The target is the focal adhesion kinase targeting (FAT) domain of a vertebrate protein, a type of helical bundle known for localizing its kinase to focal adhesions. The site runs along its helices, where leucine, isoleucine, methionine and alanine side chains form nonpolar surfaces bordered by charged residues.

Target sequence: FHPWIHPRPIPDPSPPPQNIGLSLRKLLGSVDHVLPDLPPSSRTEIEGTQKLLNKDLANLIGKMRLAQQNSGTSLGAEFRRQMLTASHALAVDAKNLLDAVDQAKLQ

The starting design is a helical minibinder of 73 residues: SAAELQAIILGLIVLMERNGLIDPEEAREARRRVREIFADYDSDPGPYLEEFAEDNPDVTVEELEAALSDVAD

Modelled complex:
């Protein structure tokens, strides 16, 4: 017997519309819990990478907005390319964050 | 964890496709690239992606911007 079996609202689920942003912030916050156990130089590097990752996310969302606003035009095609490039950069920077945390733990 | 972070990024690509911002071929290619980036990690984002899809069936770009405004600025 589990509460999730009968979702209460029929017209829309109660989860907040910002679940993606909250999930990312929670994941980045879990990295914060490891920071006190790391060398100070590694903490500085990881904090900088976290800030870069947050900036990458904002940039991606900005490109998504531009692509949405210019849908169906040649400008829209360009913004779609920029949006896909931003998502790749976000993924690369996220991997670099994980690599930096893993490297710091090996010390 | 790597699986959770990968799932969030893949979920953003799913939202791009659901909102009609990219076509299915572009979405497939973008997801493939993300998985290649995380290939060094033995992670399975699948369960997190299913949870993500249940939690965000109709999230818009405007809602994402609102949720992240404090982080972006």
């Amino acid at each position: 017997f589990h509460p999730w079996i009968h979702p209460r609202p029929i017209p829309d689920p109660s989860p907040p519309p910002q679940n993606i942003g909250l999930s990312l912030r929670k994941l980045l916050g879990s990295v914060d819990h490891v920071l006190p156990d790391l060398p100070p130089s590694s903490r500085t590097e990881i904090e900088g990478t976290q800030k870069l990752l947050n900036k990458d996310l904002a940039n991606l969302i900005g490109k998504m907005r531009l692509a949405q606003q210019n849908s169906g035009t040649s400008l829209g095609a360009e913004f779609r390319r920029q949006m896909l490039t931003a998502s790749h950069a976000l993924a690369v920077d996220a991997k670099n964050l994980l690599d930096a945390v893993d490297q710091a733990k090996l010390q | 964890s790597a699986a959770e972070l990968q799932a969030i990024i893949l979920g953003l690509i799913v939202l791009m496709e659901r909102n009609g911002l990219i076509d299915p071929e572009e979405a497939r290619e973008a997801r493939r690239r993300v998985r290649e980036i995380f290939a060094d990690y033995d992670s399975d984002p699948g369960p997190y992606l299913e949870e993500f899809a249940e939690d965000n069936p109709d999230v818009t770009v405007e809602e994402l911007e609102a949720a992240l405004s404090d982080v972006a600025d």

At the outset, binder helix 1 lies against target Ile20, Leu27, Met64 and Leu98. Helix 2 and the following loop cover the target from Leu84 to Asp102, helix 3 meets target Asn19 and Ile20, and helix 4 reaches target Ile61 and Arg65. Each variant carries binder mutations made on the reference, meaning the best design so far, and is compared with it. All structures and outcomes here come from computation, and none has been measured.

What happens when p.Met16Val puts a short, branched side chain in helix 1?

Result: The mutation is predicted to be harmful, and the starting design remains the reference. Binder Met16 rests against target Met64 and Met83, whereas the variant cannot be placed reliably. Valine probably lacks the reach and flexibility to fit between these methionines.

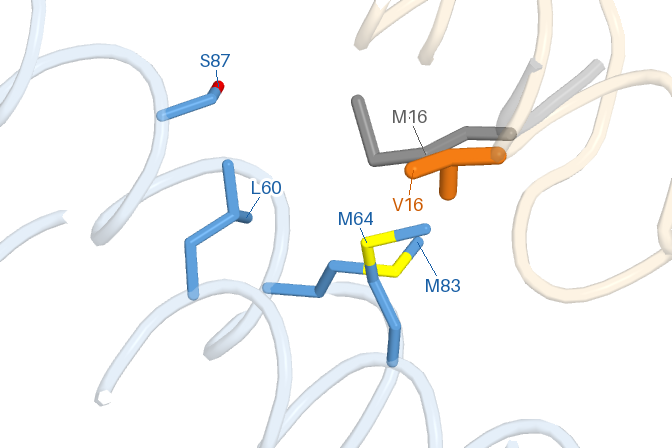
The p.Met16Val variant is laid onto the earlier pose, with the old side chain gray, the new one orange and target Leu60, Met64, Met83 and Ser87 blue. Each close-up shows one of several predicted models, with close polar atoms joined by dashes; only those that persist from model to model count as bonds in the text.

How does the binder fare with p.Ser1Met and p.Leu12Ile?

Result: It far outperforms the start in silico and becomes the reference. At the binder's N terminus, Ser1 only grazes target Leu27, while Met1 settles against Leu27, Val31 and Leu98. In helix 1, Ile12 keeps target Ile20 but gives up Leu60. Binder Glu62 also gains a hydrogen bond to target Gln68. Covering more nonpolar surface at the terminus is a plausible benefit, though neither mutation is tested alone.

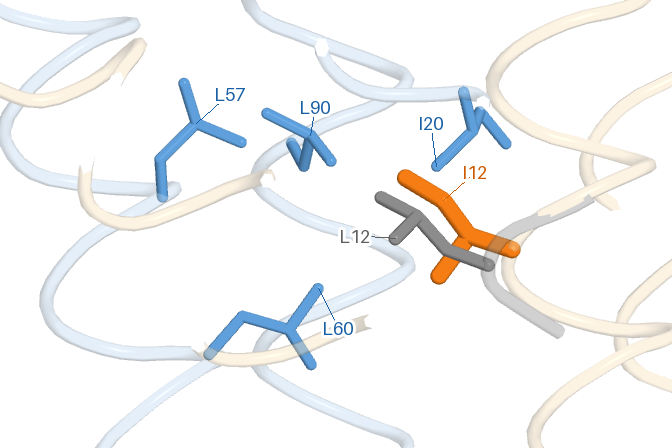
The p.Leu12Ile site is shown with target Ile20, Leu57, Leu60 and Leu90.

What follows from combining p.Leu5Met, p.Ile22Gln, p.Phe52Val and p.Ala67Leu?

Result: The set is expected to reduce affinity and is dropped. Binder Met5 adds target Leu24 to its contacts, but the polar Gln22 loses the loop's packing against target Arg80 and Leu84. In helix 3, Val52 scarcely reaches target Ile20, which phenylalanine covers, and Leu67 in helix 4 finds no lasting partner. The lost packing may outweigh the gains.

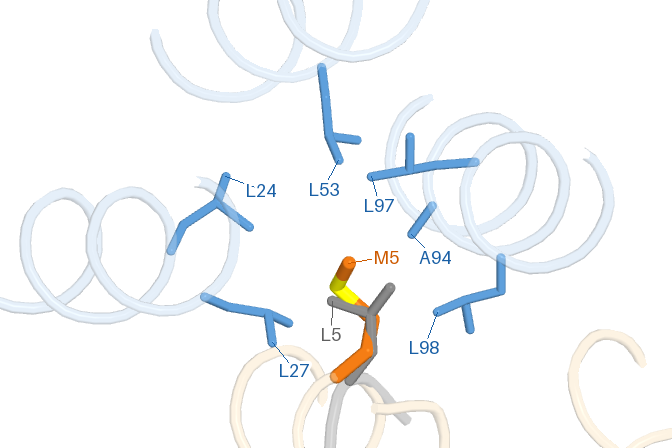
The p.Leu5Met site appears among target Leu24, Leu27, Ala94 and Leu98.

What does trimming a helix 2 side chain with p.Ile37Ala do?

Result: The mutation is predicted to be neutral, so the reference stands. Binder Ile37 lies on target Ala91, Val92 and Lys95, while alanine just brushes Ala91 and Lys95. New contacts may compensate: binder Ile9 meets target Leu90, binder Val34 meets target Ala91, and binder Arg33 hydrogen-bonds to target His88.

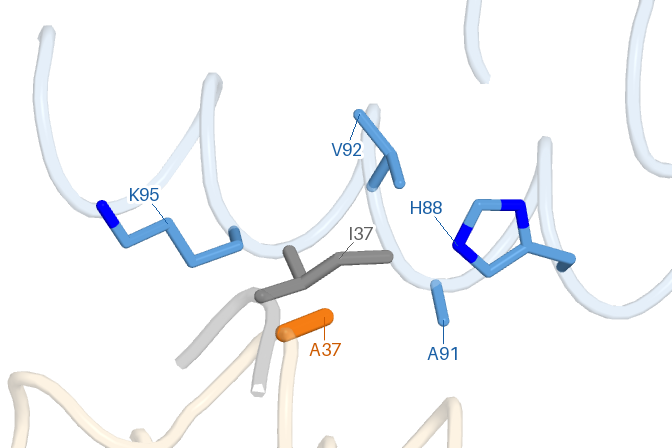
Target His88, Ala91, Val92 and Lys95 are drawn around p.Ile37Ala.

How do p.Met1Tyr, p.Leu21His, p.Val34Phe and p.Tyr41His act together?

Result: They are predicted to be strongly deleterious and are not kept. Binder Tyr1 and His21 each touch more target residues than before, but Phe34 has no stable contact and the pose moves. Binder Tyr41 hydrogen-bonds to target Asp99, Asp102 and the nearby backbone; of these bonds, histidine retains only the one to the Asp99 side chain. That thinner network may contribute, as may the lost salt bridge from binder Glu26 to target Arg80.

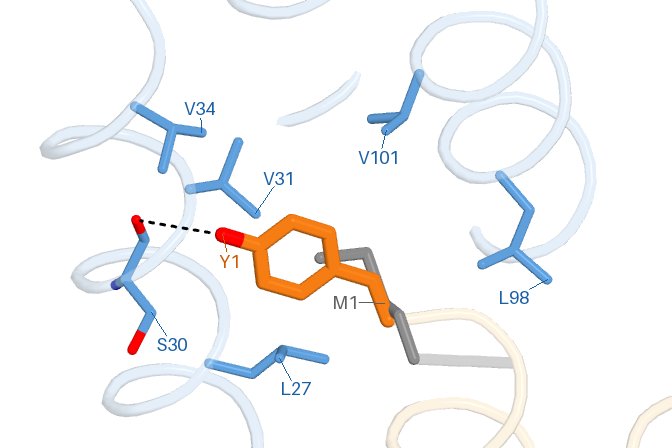
The p.Met1Tyr site is shown with target Leu27, Ser30, Val31, Val34, Leu98 and Val101.

What if p.Ile37Ala is joined by p.Glu4Arg, p.Asp58Glu and p.Glu63Asp?

Result: This variant is expected to enhance affinity, and all four mutations enter the reference. Binder Arg4 packs against target Leu27, which glutamate only skims, perhaps by using its longer nonpolar stem. Binder Ala37 again loosens its contacts, Glu58 lightly touches target Pro17, and binder position 63 still has no steady partner. The pose adjusts, bringing binder Ala2 onto target Leu98 and binder Ile8 onto target Leu27. Since p.Ile37Ala alone is neutral, the gain probably requires at least one of the others.

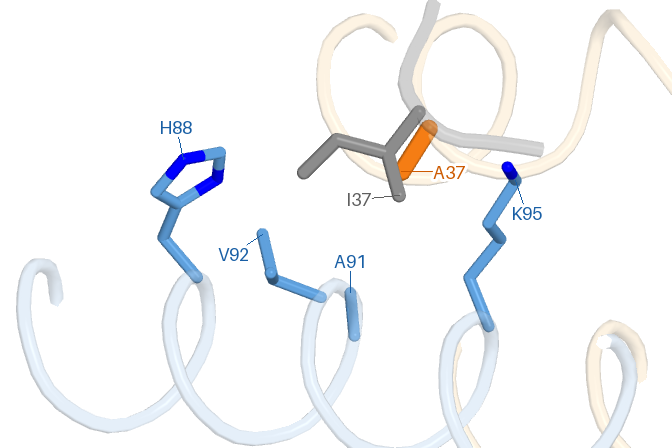
In this variant, p.Ile37Ala appears beside target His88, Ala91, Val92 and Lys95.

What is the effect of p.Asn19Arg with p.Asp23Ala?

Result: The pair underperforms by a wide margin in silico and is discarded. Binder Asn19, in helix 1, hydrogen-bonds to target Ser14 through both backbone and side chain. Arginine makes only glancing contacts, suggesting that the compact amide fits this spot better. In the adjoining loop, Ala23 loses a faint contact with target Ile10.

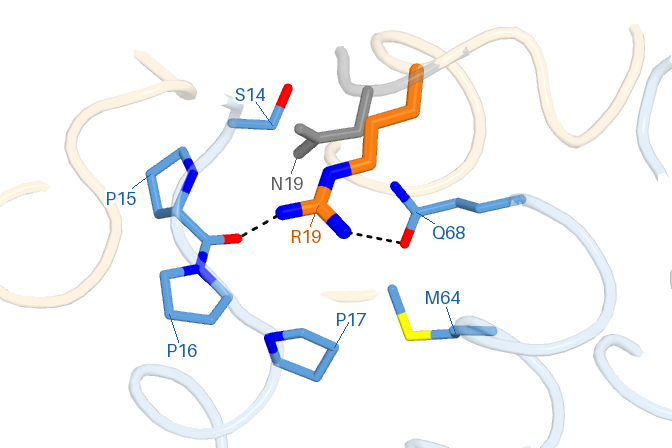
The p.Asn19Arg site is shown with target Ser14, Pro15, Pro16, Pro17 and Gln68.

What comes of p.Val59Ala, in the loop before helix 4?

Result: It is predicted to be harmful, and valine stays. Neither side chain touches the target consistently, so direct contacts do not explain the outcome. The pose changes, and binder Met16 loses target Leu60. Valine may help shape the loop and so position the helices.

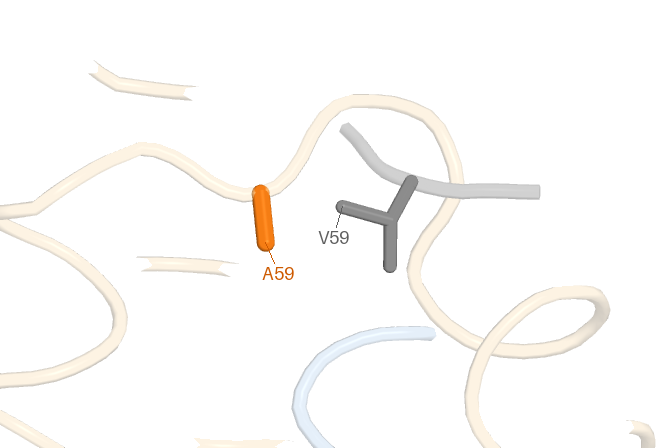
For p.Val59Ala, the old binder is laid onto the new pose, with no target residue near enough to draw.

How does the design respond to p.Asp70Glu in helix 4?

Result: The mutation is predicted to be helpful and is carried forward. Aspartate has no steady target contact, while the longer glutamate just reaches target Arg25, whose opposite charge may attract it. So light a touch hardly explains the gain, and the accompanying change of pose may matter more. Binder Leu5, Ile8 and Ile9 gain target Ser30, Lys26 and Leu27, respectively, as the binder's first two residues shed some contacts.

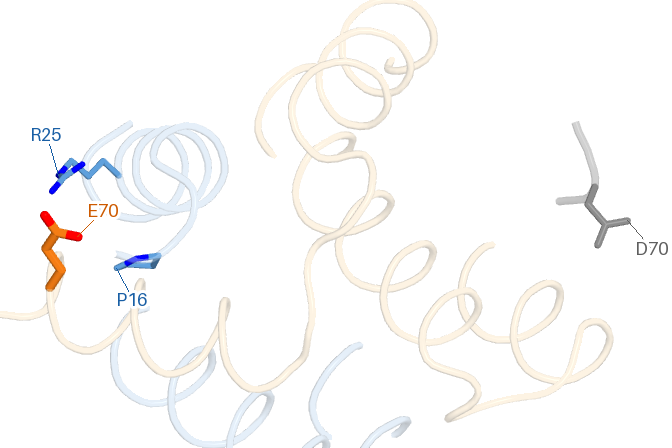
For p.Asp70Glu, the old binder is laid onto the new pose beside target Pro16 and Arg25.

What do p.Phe38Arg and p.Asp55Asn do as a pair?

Result: They are expected to reduce affinity sharply and are rejected. In the reference, binder Phe38 sits on target Ala91, Lys95 and Leu98, and binder Asp55 makes a backbone hydrogen bond to target Asn19. No dependable pose emerges for the variant. Arginine would put a positive charge on a largely nonpolar patch beside a lysine, a likely mismatch, although its effect is not isolated.

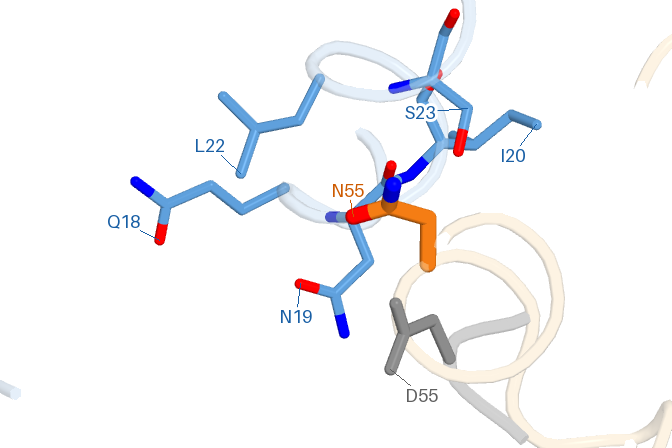
The variant is laid onto the earlier pose to show p.Asp55Asn near target Gln18, Asn19, Ile20 and Ser23.

Where do p.Glu26Trp, p.Val34Phe, p.Leu64Phe and p.Glu65Gln take the design?

Result: The combination is predicted to be highly deleterious, leaving the reference unchanged. Binder Glu26 and Glu65 form salt bridges with target Arg80 and Arg65, respectively, which neither replacement can make. Binder Val34 faces target Ala91, and binder Leu64 nestles among target Ile20, Leu24, Ile61 and Met64. The variant's placement is uncertain, but lost charge pairing and crowding by aromatic rings are both plausible causes.

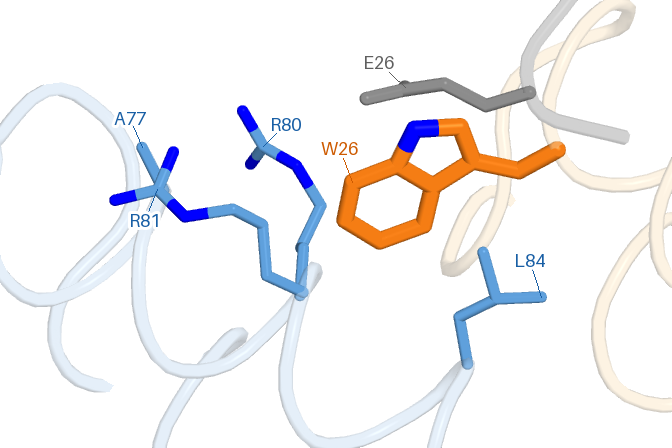
Target Ala77, Arg80, Arg81 and Leu84 are drawn around p.Glu26Trp.

What does one extra carbon do in p.Val61Ile?

Result: The variant greatly underperforms in silico and is set aside. Binder Val61, in helix 4, contacts target Met64, Arg65 and Gln68. Isoleucine loses Arg65, and binder Leu64 also parts from target Leu24. These modest changes do not fully explain so large a drop, but they suggest little spare room under this helix.

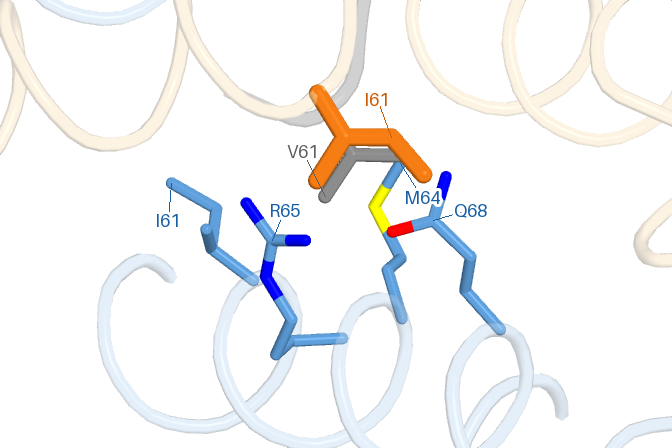
The p.Val61Ile site is shown with target Ile61, Met64, Arg65 and Gln68.

How does p.Val59Ala behave now that the reference carries Glu70?

Result: It is predicted to be very harmful, and valine is again retained. In this reference, binder Val59 leans on target Ile20. Alanine meets target Pro17 instead, the pose shifts, and binder Ile8 loses target Lys26 and Leu27. Because alanine fares worse whether or not valine touches the target, a role in positioning the binder seems likely.

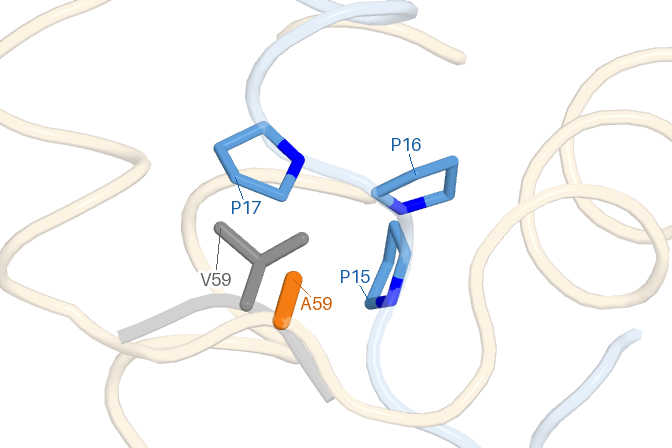
For p.Val59Ala, the old binder is laid onto the new pose near target Pro15, Pro16 and Pro17.

What happens with p.Glu26Val, p.Tyr41Asp, p.Val59Phe and p.Glu65Asp?

Result: Affinity is expected to fall steeply, and none is adopted. The variant has no reliable pose, so the clues lie in the old contacts. Binder Val26 cannot form the salt bridge to target Arg80, and binder Asp41 would bring a negative charge toward target Asp99 and Asp102. Binder Phe59 adds bulk near target Ile20, while binder Asp65 has less reach toward target Arg65. Any of these could contribute.

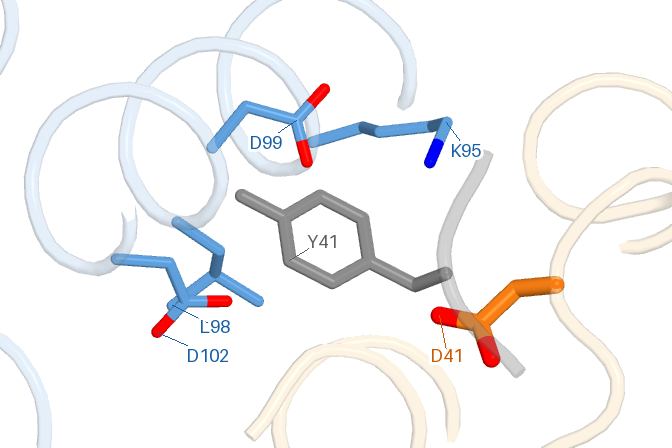
The p.Tyr41Asp site appears with target Lys95, Leu98, Asp99 and Asp102.

How does a variant with p.Met16Trp, p.Phe52Tyr, p.Asp55His and p.Val71Glu compare?

Result: It falls far below the reference in silico and is dropped. Its binding arrangement is unresolved. Binder Met16 normally fits among target Leu60, Met64 and Met83, where tryptophan may be too bulky, much as valine may be too short. The helix 3 mutations alter residues lying on target Asn19, Ile20 and Ser23, and binder Glu71 replaces a nonpolar contact with target Gly21 and Arg25. Their separate effects are unknown.

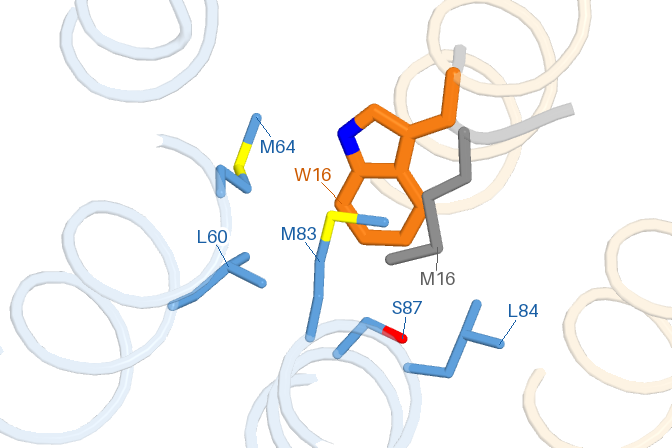
Target Leu60, Met64, Met83, Leu84 and Ser87 are drawn around p.Met16Trp.

What if two side chains are shortened by p.Ile22Val and p.Glu62Asp?

Result: The pair is predicted to be strongly deleterious and is not retained. Binder Val22 keeps target Leu84 but loses Arg80, and binder Asp62 gives up a marginal contact with target Arg65. The pose also moves, rearranging the contacts of helix 1. As with the earlier glutamine variant, losing isoleucine's packing against target Arg80 may be part of the cost.

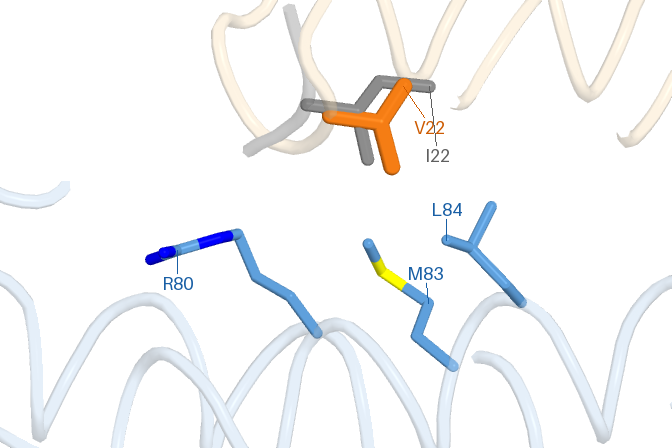
The p.Ile22Val site is shown with target Arg80, Met83 and Leu84.

What is the outcome of p.Ala67Gly with p.Asp73Asn?

Result: They are expected to reduce affinity greatly, so the reference holds. Binder Ala67 touches target Ile20, a contact glycine lacks, and binder Leu64 loses target Leu24. Binder position 73 has no consistent contact in either form. Glycine may both remove packing and loosen helix 4, though it is not tested alone.

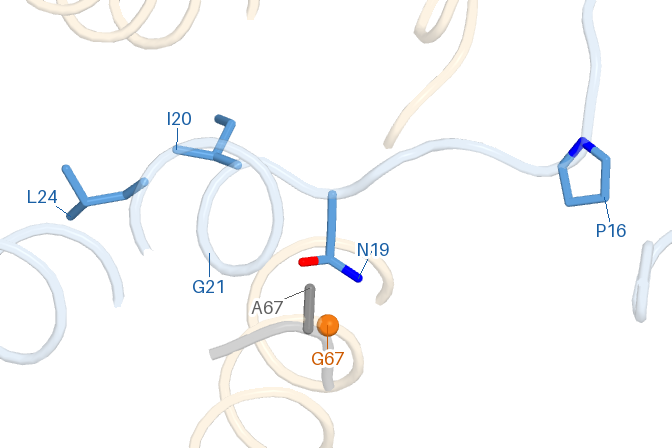
The p.Ala67Gly site appears with target Asn19, Ile20, Gly21 and Leu24.

The best design overall carries p.Ser1Met, p.Glu4Arg, p.Leu12Ile, p.Ile37Ala, p.Asp58Glu, p.Glu63Asp and p.Asp70Glu. It far outperforms the start in silico, and its interface is predicted with confidence.

Final sequence: MAARLQAIILGIIVLMERNGLIDPEEAREARRRVREAFADYDSDPGPYLEEFAEDNPEVTVEDLEAALSEVAD

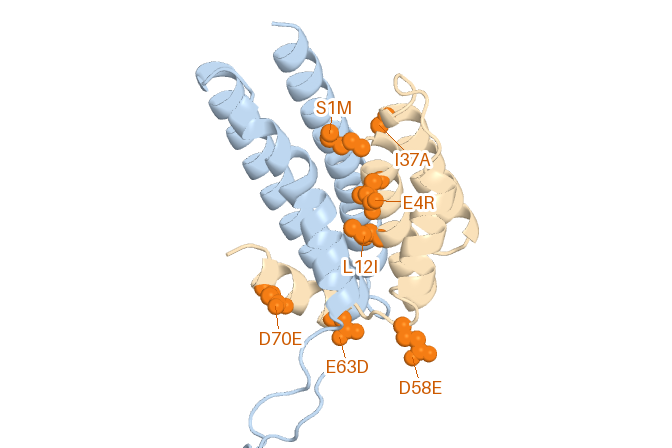
The whole final complex shows the target in pale blue and the binder in pale orange, with side chains that differ from the start as orange spheres.

Against this target, the predictions favor broad nonpolar coverage by closely fitted side chains. Binder Met1, Leu5, Ile8 and Ile9 cover the surface around target Leu27 and Leu98, and binder Phe38 extends it across target Ala91. A flexible methionine at binder position 16 suits target Met64 and Met83, and isoleucine at binder position 22 suits target Arg80 and Leu84. Binder Phe52, Val59, Leu64 and Ala67 gather around target Ile20, while binder position 61 prefers valine to isoleucine. Alanine is enough at binder position 37.

Around these patches, the predictions favor matched polar partners: glutamates at binder positions 26 and 65 for target Arg80 and Arg65, binder Asp40 for target Lys95, and binder Tyr41 for target Asp99 and Asp102. Glutamate is also preferred to aspartate at binder position 70. The predictions argue against shrinking binder Met16 or Val59. Less certainly, since these mutations come in groups, they also disfavor removing the salt bridges, placing charges at binder positions 38 or 41, adding large rings at 16, 34 or 64, and putting glycine at 67.